Reshaping a nanobody against a putative CheA kinase

The target was a putative CheA signal transduction histidine kinase from Ligilactobacillus equi, possibly a single domain of it.

Target sequence: MLVNEFLQASQGLDGKRQVVWKNEKEQYQALTRLQSQSQGYQLITSEDGGITLNDLRIKLQALSKDEHLFLPDERPLLGYQIFHPTIICLN

Starting nanobody, numbered sequentially along the chain: QVQLQESGGGLVQPGGSLRLSCAASGSISHLFEEGWYRQAPGKQRELVAAIFVGIPPYYADSVKGRFTISRDNAKNTVYLQMNSLKPEDTAVYYCTALDPRTLTYYWGQGTQVTVSS

Computed backbone of the complex, before any changes:
Amino acid sequence: MLVNEFLQASQGLDGKRQVVWKNEKEQYQALTRLQSQSQGYQLITSEDGGITLNDLRIKLQALSKDEHLFLPDERPLLGYQIFHPTIICLN
Amino acid sequence: QVQLQESGGGLVQPGGSLRLSCAASGSISHLFEEGWYRQAPGKQRELVAAIFVGIPPYYADSVKGRFTISRDNAKNTVYLQMNSLKPEDTAVYYCTALDPRTLTYYWGQGTQVTVSS
């Protein structure tokens, strides 16, 4: 998924949502920052808490809109799932 | 099946404190989230606080710094510590739990919190 595609697809969602992903062990983890790589930007986890959807949007708006987004395991971002009012789960 | 039993509601003066408890039983090993909603008369139900497996807790802006959600895993109990209570905190408080595999929300019966001088 391109940066611009994610910004458009997530438009209208509450920006206070915490951004998470589900790892290979079926555990949810908070996403904390972006890291450059050869084909775009990778979403990264850490132990120091997470970011909101608004925080992510601000970071992405400063980037090239035609770059790809990747999950922490280097898979391409394909979309998101909503199952809780305060969470957006990237997949 | 999950059963949720709330306790700890009551009448308290402004500036006072209460601790709500929510004991969970049944098939609880798959729960991702436990939380507290509240509903005042004539208002929509709102999410007050939520505790998650593996991510930071959530607090509504109206309660940040005054309320703390916590979990005792040995007792399968979630607590809501409510400090510096205000009349606008008056509501029925509901414990909730989410199994994200089935998208099933479980609800307790509710406990009344009244903040009045």

All structures and binding outcomes here are a model's predictions, not measurements.

The first candidate had arginine in place of Pro56 in CDR2 and phenylalanine in place of Tyr105 in CDR3. The proline had touched the target's Gln18 and Gly49, with a backbone hydrogen bond to Gln18, and the tyrosine had rested on the target's His84. This candidate was predicted to bind better and became the template. Arg56 kept the Gln18 contacts and added a hydrogen bond to the backbone of the target's Gly50, while Phe105 stayed on His84. The nanobody's Phe32 and Pro100 also gained contacts. The new bond may have helped, though neither replacement was tried alone.

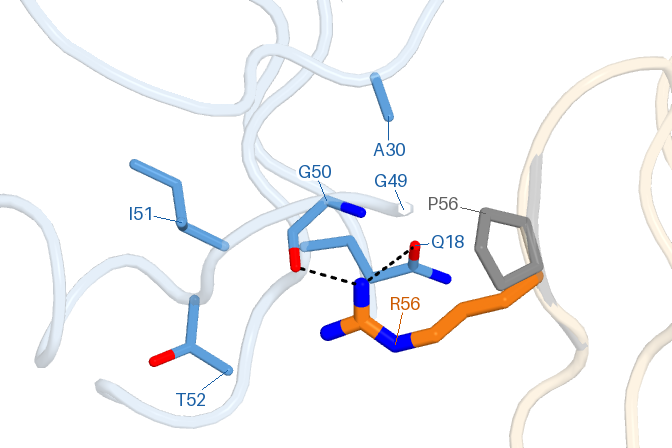
Arginine in place of Pro56 near target Gln18 and Gly50, with the old side chain gray, the new one orange and target residues blue. Each close-up shows one of several predicted models, with close polar atoms joined by dashes; a bond that most other predictions lack is treated as absent in the text.

Next came threonine in place of Phe52 and glutamine in place of Pro100. The CDR2 phenylalanine had lain against the target's His84 and Ile87, and the CDR3 proline against its Tyr28. Predicted binding was far weaker, and the model found no reliable complex. Two nonpolar contacts had been handed to polar side chains, and either could have been responsible.

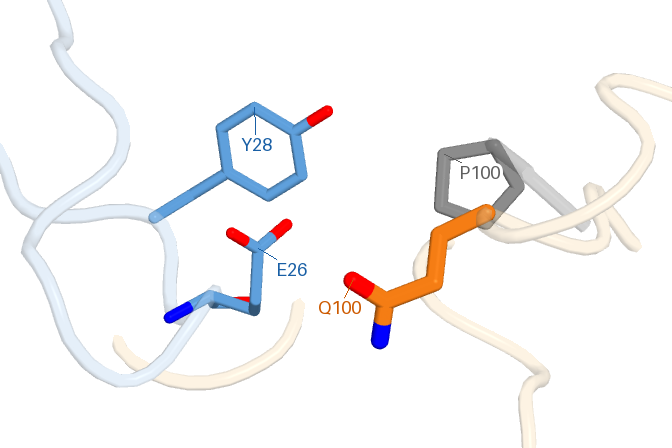
Glutamine in place of Pro100, laid onto the template's pose beside target Glu26 and Tyr28.

Aspartate in place of Glu33, in CDR1, was paired with serine in place of Gly54, in CDR2. The glutamate had touched and hydrogen-bonded to the target's His84; the glycine had no steady contact. The pair was expected to reduce affinity sharply, leaving no dependable pose. Aspartate, one carbon shorter, may not have reached the histidine, or the loop may have needed glycine's flexibility.

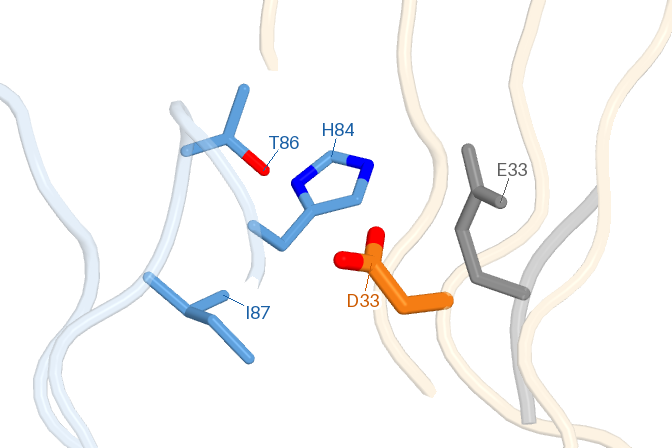
Aspartate in place of Glu33, with target His84, Thr86 and Ile87.

A single replacement followed, tryptophan in place of Phe32, a CDR1 residue nestled against the target's Tyr28, Phe83 and Ile87. It underperformed badly in silico, with no trustworthy placement on the target. The larger ring may have been hard to accommodate in this particular template, but there were no contacts to confirm that.

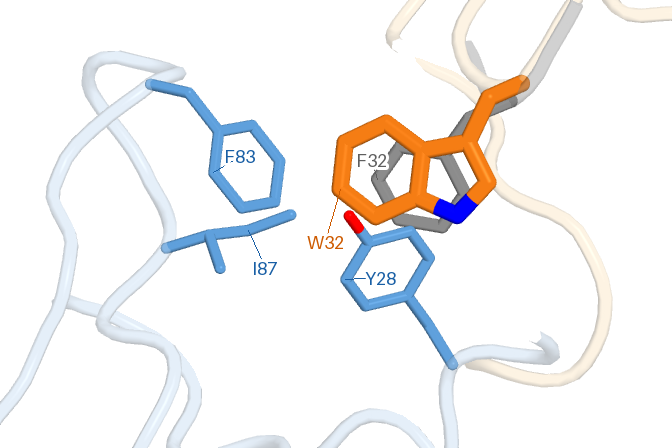
Tryptophan in place of Phe32, overlaid on the template's pose with target Tyr28, Phe83 and Ile87.

Another candidate carried alanine in place of Gly54, which had no steady partner, and valine in place of Leu98, a CDR3 residue touching the target's Phe83 and His84. It was predicted to bind much worse, and its position was uncertain. Valine may have been too short to cover those rings, though once again the loop had also lost its glycine.

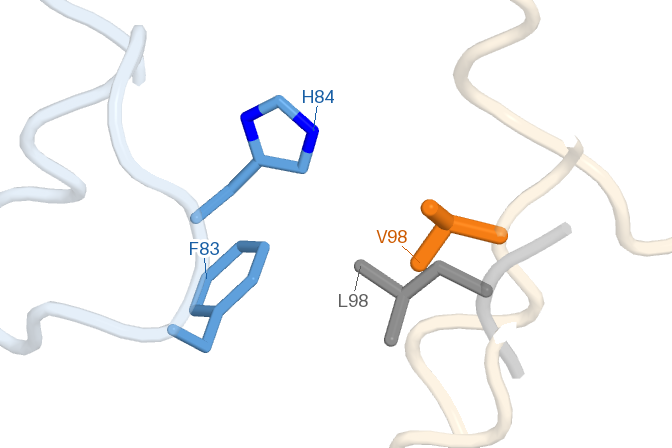
Valine in place of Leu98, beside target Phe83 and His84.

Proline then returned in place of Arg56, together with glutamine in place of Leu98. The arginine had bonded to the target's Gln18 and Gly50, and the leucine had covered its Phe83 and His84. These replacements were predicted to impair binding, and no convincing pose emerged. Proline could not donate a hydrogen bond, and a polar amide probably suited the target's rings less well than leucine.

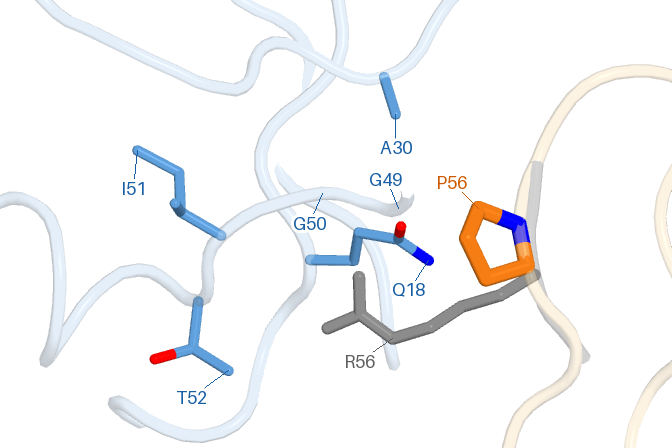
Proline in place of Arg56, near target Gln18, Gly49 and Gly50.

Attention moved to leucine in place of Phe32, the ring that met the target's Tyr28, Phe83 and Ile87. Predicted binding was much weaker, without a settled complex. Leucine was still hydrophobic, so the result suggested that this site preferred a broad aromatic face.

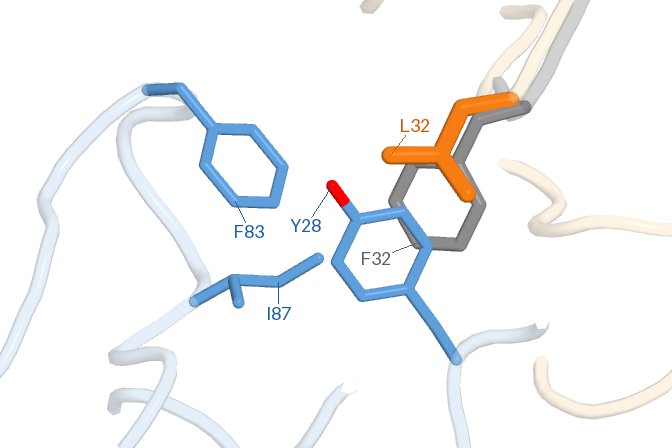
Leucine in place of Phe32, superimposed on the template's pose with target Tyr28, Phe83 and Ile87.

In CDR2, leucine in place of Ile55 came with proline in place of Arg56. The isoleucine had touched the target's Gln18, Val20, Ala30 and Ile87, and the arginine had bonded to Gln18 and Gly50. Predicted binding was essentially unchanged, and the template was retained. Leu55 lay on the target's Val20, Gln29 and Ala30, while Pro56 only grazed Gln18. Arginine was evidently dispensable here, perhaps because leucine offset its loss.

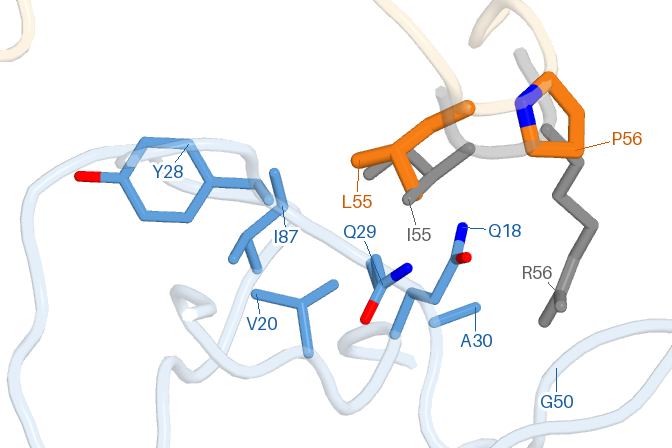
Leucine in place of Ile55 and proline in place of Arg56, with target Gln18, Val20, Ala30 and Gly50.

Tyrosine in place of Phe32 was combined with histidine in place of Glu33. The old residues had engaged the target's Tyr28, Phe83 and Ile87, and its His84, respectively. The candidate underperformed by a wide margin in silico and could not be placed reliably. A hydroxyl may have been unwelcome in the nonpolar patch, or histidine a poor substitute for the acid that bonded to His84.

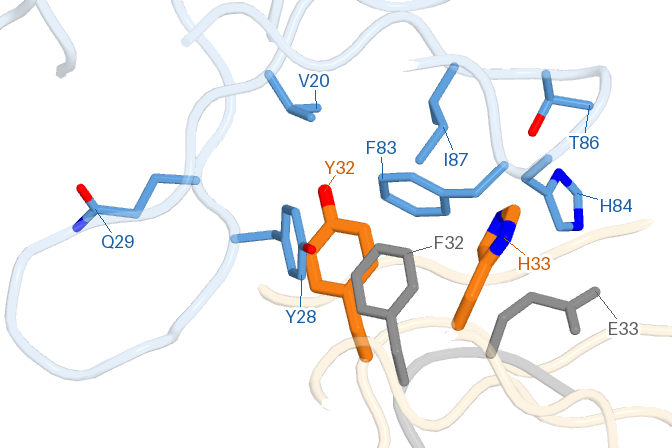
Tyrosine in place of Phe32 and histidine in place of Glu33, with target Tyr28, Phe83, His84 and Ile87.

The next candidate had aspartate in place of Tyr58 and asparagine in place of Leu98. The CDR2 tyrosine had leaned on the target's Thr86, and the leucine on its Phe83 and His84. A large reduction in affinity was expected, and no credible pose remained. Both new side chains were small and polar, so lost packing was a plausible cause.

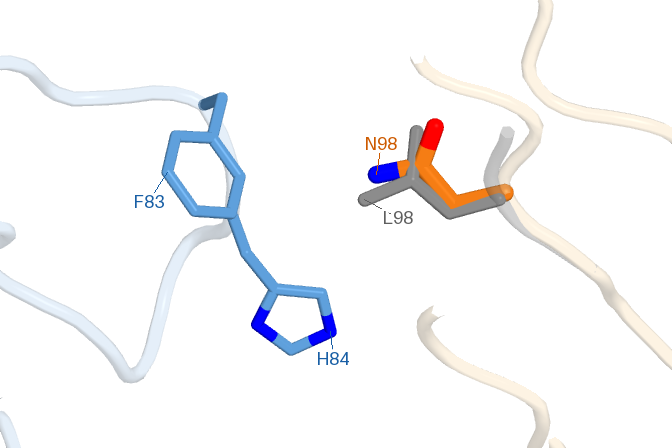
Asparagine in place of Leu98, set onto the template's pose beside target Phe83 and His84.

Asparagine in place of Pro57 altered a CDR2 position with no steady hold on the target. This replacement was predicted to improve binding and entered the template. Asn57 made no steady contact either, so the contacts did not explain the gain. Removing proline's constraint may have let the loop settle more comfortably.

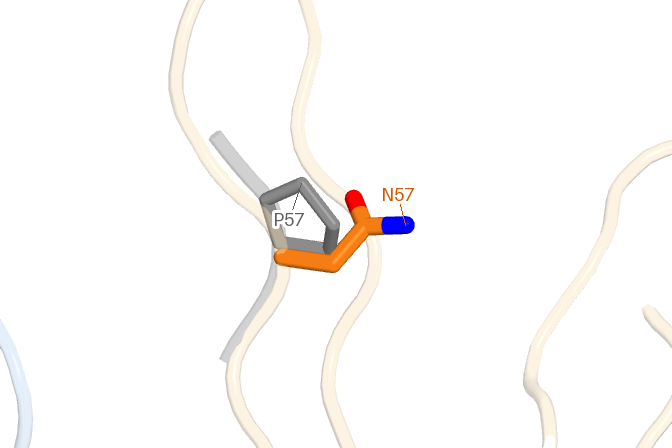
Asparagine in place of Pro57, with no target residue close enough to be drawn.

Then came asparagine in place of His30, in CDR1, with leucine in place of Ile55. The histidine had no lasting contact, whereas the isoleucine now touched the target's Gln18, Val20, Gln29, Ala30 and Ile87. Predicted binding was stronger, and both replacements were carried forward. Asn30 stayed clear of the target, and Leu55 rested on just Val20 and Ala30. Leucine's shape may have suited those small nonpolar residues, but its contribution could not be separated from the asparagine's.

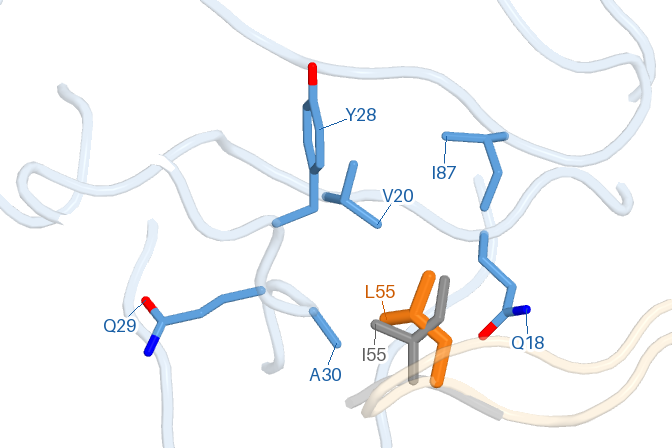
Leucine in place of Ile55, near target Gln18, Val20 and Ala30.

Phenylalanine in place of Tyr58 was tried with isoleucine in place of Leu103, in CDR3. The old side chains had touched the target's Thr86 and Phe83, respectively. This candidate was predicted to bind worse. Both contacts survived, leaving no obvious explanation; the missing hydroxyl or the shifted branch point may have mattered.

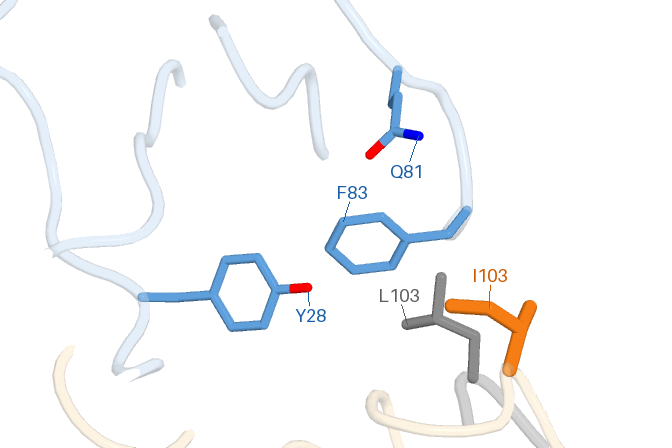
Isoleucine in place of Leu103, with target Tyr28, Gln81 and Phe83.

Isoleucine in place of Phe52 accompanied valine in place of Leu103. The phenylalanine had covered the target's His84 and Ile87, and the leucine had met its Phe83. Together they were predicted to impair binding severely, and the model could not settle on a pose. Both replacements were smaller and branched near the backbone, so hydrophobicity without the original reach was probably insufficient.

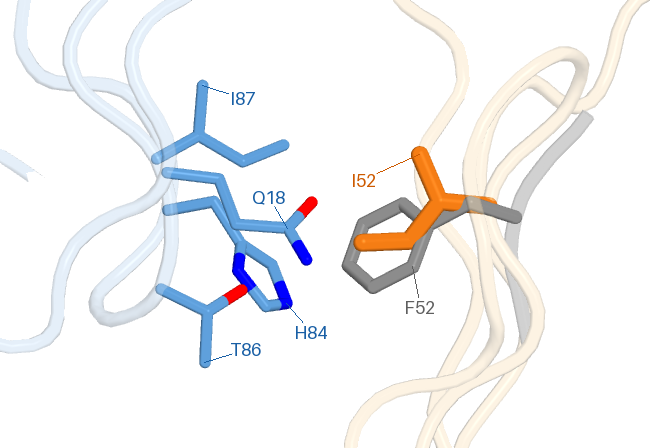
Isoleucine in place of Phe52, with target His84, Thr86 and Ile87.

Tryptophan in place of Phe32 appeared again, now with methionine in place of Glu34, also in CDR1. In this template the phenylalanine touched the target's Tyr28 and Phe83, and the glutamate had no steady partner. The candidate outperformed the template in silico and took over that role. Trp32 reached Ile87 as well as both rings, Met34 made no steady contact, and the nanobody's framework Leu47 gained a contact with the target's Pro85. Since tryptophan alone had fared so poorly earlier, its fit seemed to depend on context, whether Met34 or the replacements adopted in between.

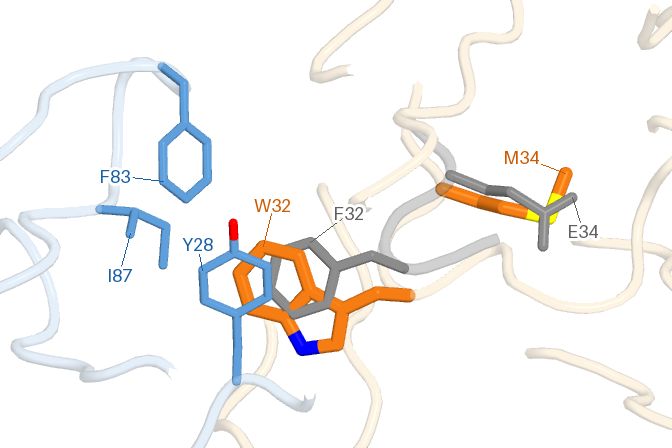
Tryptophan in place of Phe32 and methionine in place of Glu34, with target Tyr28, Phe83 and Ile87.

Proline in place of Val53, a CDR2 residue without steady contacts, was joined by tyrosine in place of Phe105, which rested on the target's His84. The pair was expected to reduce affinity. Tyr105 kept His84 and even added a hydrogen bond to the backbone of the target's Phe83, while Pro53 stayed out of contact. A stiffened loop, or the cost of stripping water from the hydroxyl, may have outweighed that bond.

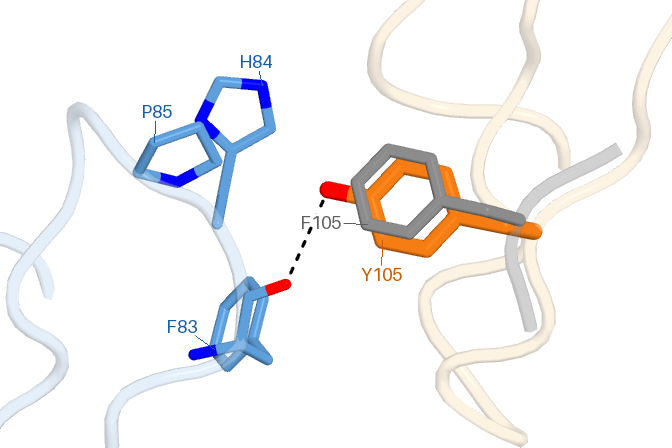
Tyrosine in place of Phe105, beside target Phe83, His84 and Pro85.

Proline in place of Arg56 and glutamine in place of Leu98 were also revisited. Here the arginine bonded to the target's Gln18 and Gly50, and the leucine touched its Phe83. Predicted binding was far weaker, with no reliable complex. Because proline had been tolerated alongside Leu55 before, the polar glutamine was the likelier cause, although it was never isolated.

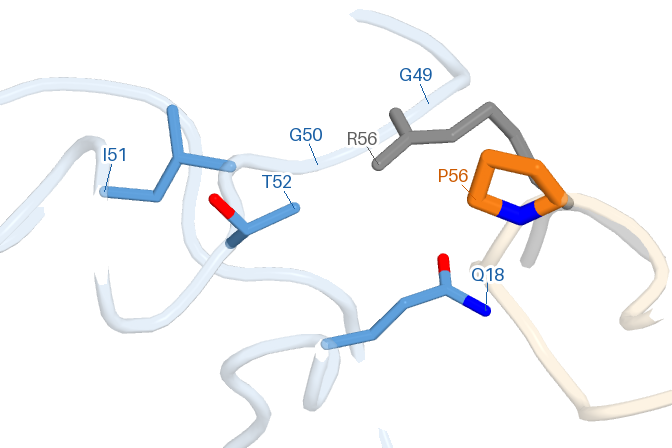
Proline in place of Arg56, laid onto the template's pose near target Gln18 and Gly50.

The best design was therefore the template carrying Asn30, Trp32, Met34, Leu55, Arg56, Asn57 and Phe105. It was predicted to bind far better than the starting nanobody, with a confidently modelled interface.

Its sequence was: QVQLQESGGGLVQPGGSLRLSCAASGSISNLWEMGWYRQAPGKQRELVAAIFVGLRNYYADSVKGRFTISRDNAKNTVYLQMNSLKPEDTAVYYCTALDPRTLTFYWGQGTQVTVSS

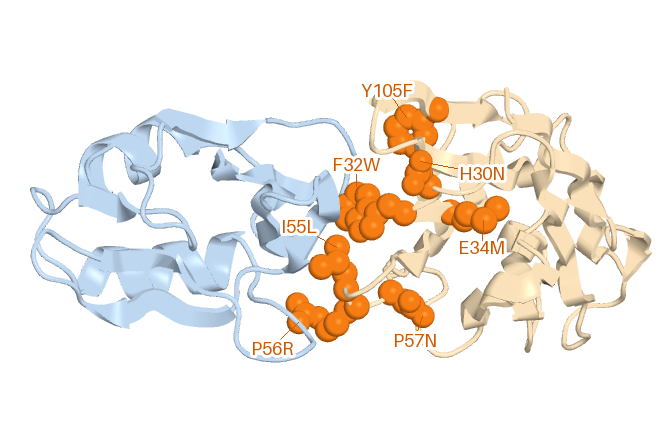
The final complex, with the target pale blue, the nanobody pale orange and side chains that differ from the start as orange spheres.

The predictions favored a binder that wrapped the target's Phe83 and His84 in nonpolar side chains: leucines at 98 and 103 against Phe83, and phenylalanines at 52 and 105 against His84, with Glu33 supplying a hydrogen bond. At binder position 32 they favored an aromatic ring facing the target's Tyr28, Phe83 and Ile87, with tryptophan suitable only in the later context. Around that core, the nanobody's Leu55 covered the target's Val20 and Ala30, Arg56 bonded to Gln18 and Gly50, and Tyr58 met Thr86. Framework Leu47 on the target's Pro85 and Asp61 in a salt bridge with its Lys16 completed the site, though neither was varied.

The predictions argued against leucine at binder position 32, against shorter or polar side chains at 52 and 98, against branching near the backbone at 103, and against giving up Glu33, Gly54 or Tyr58. Most of those warnings came from paired replacements, so they remained tentative for any one position.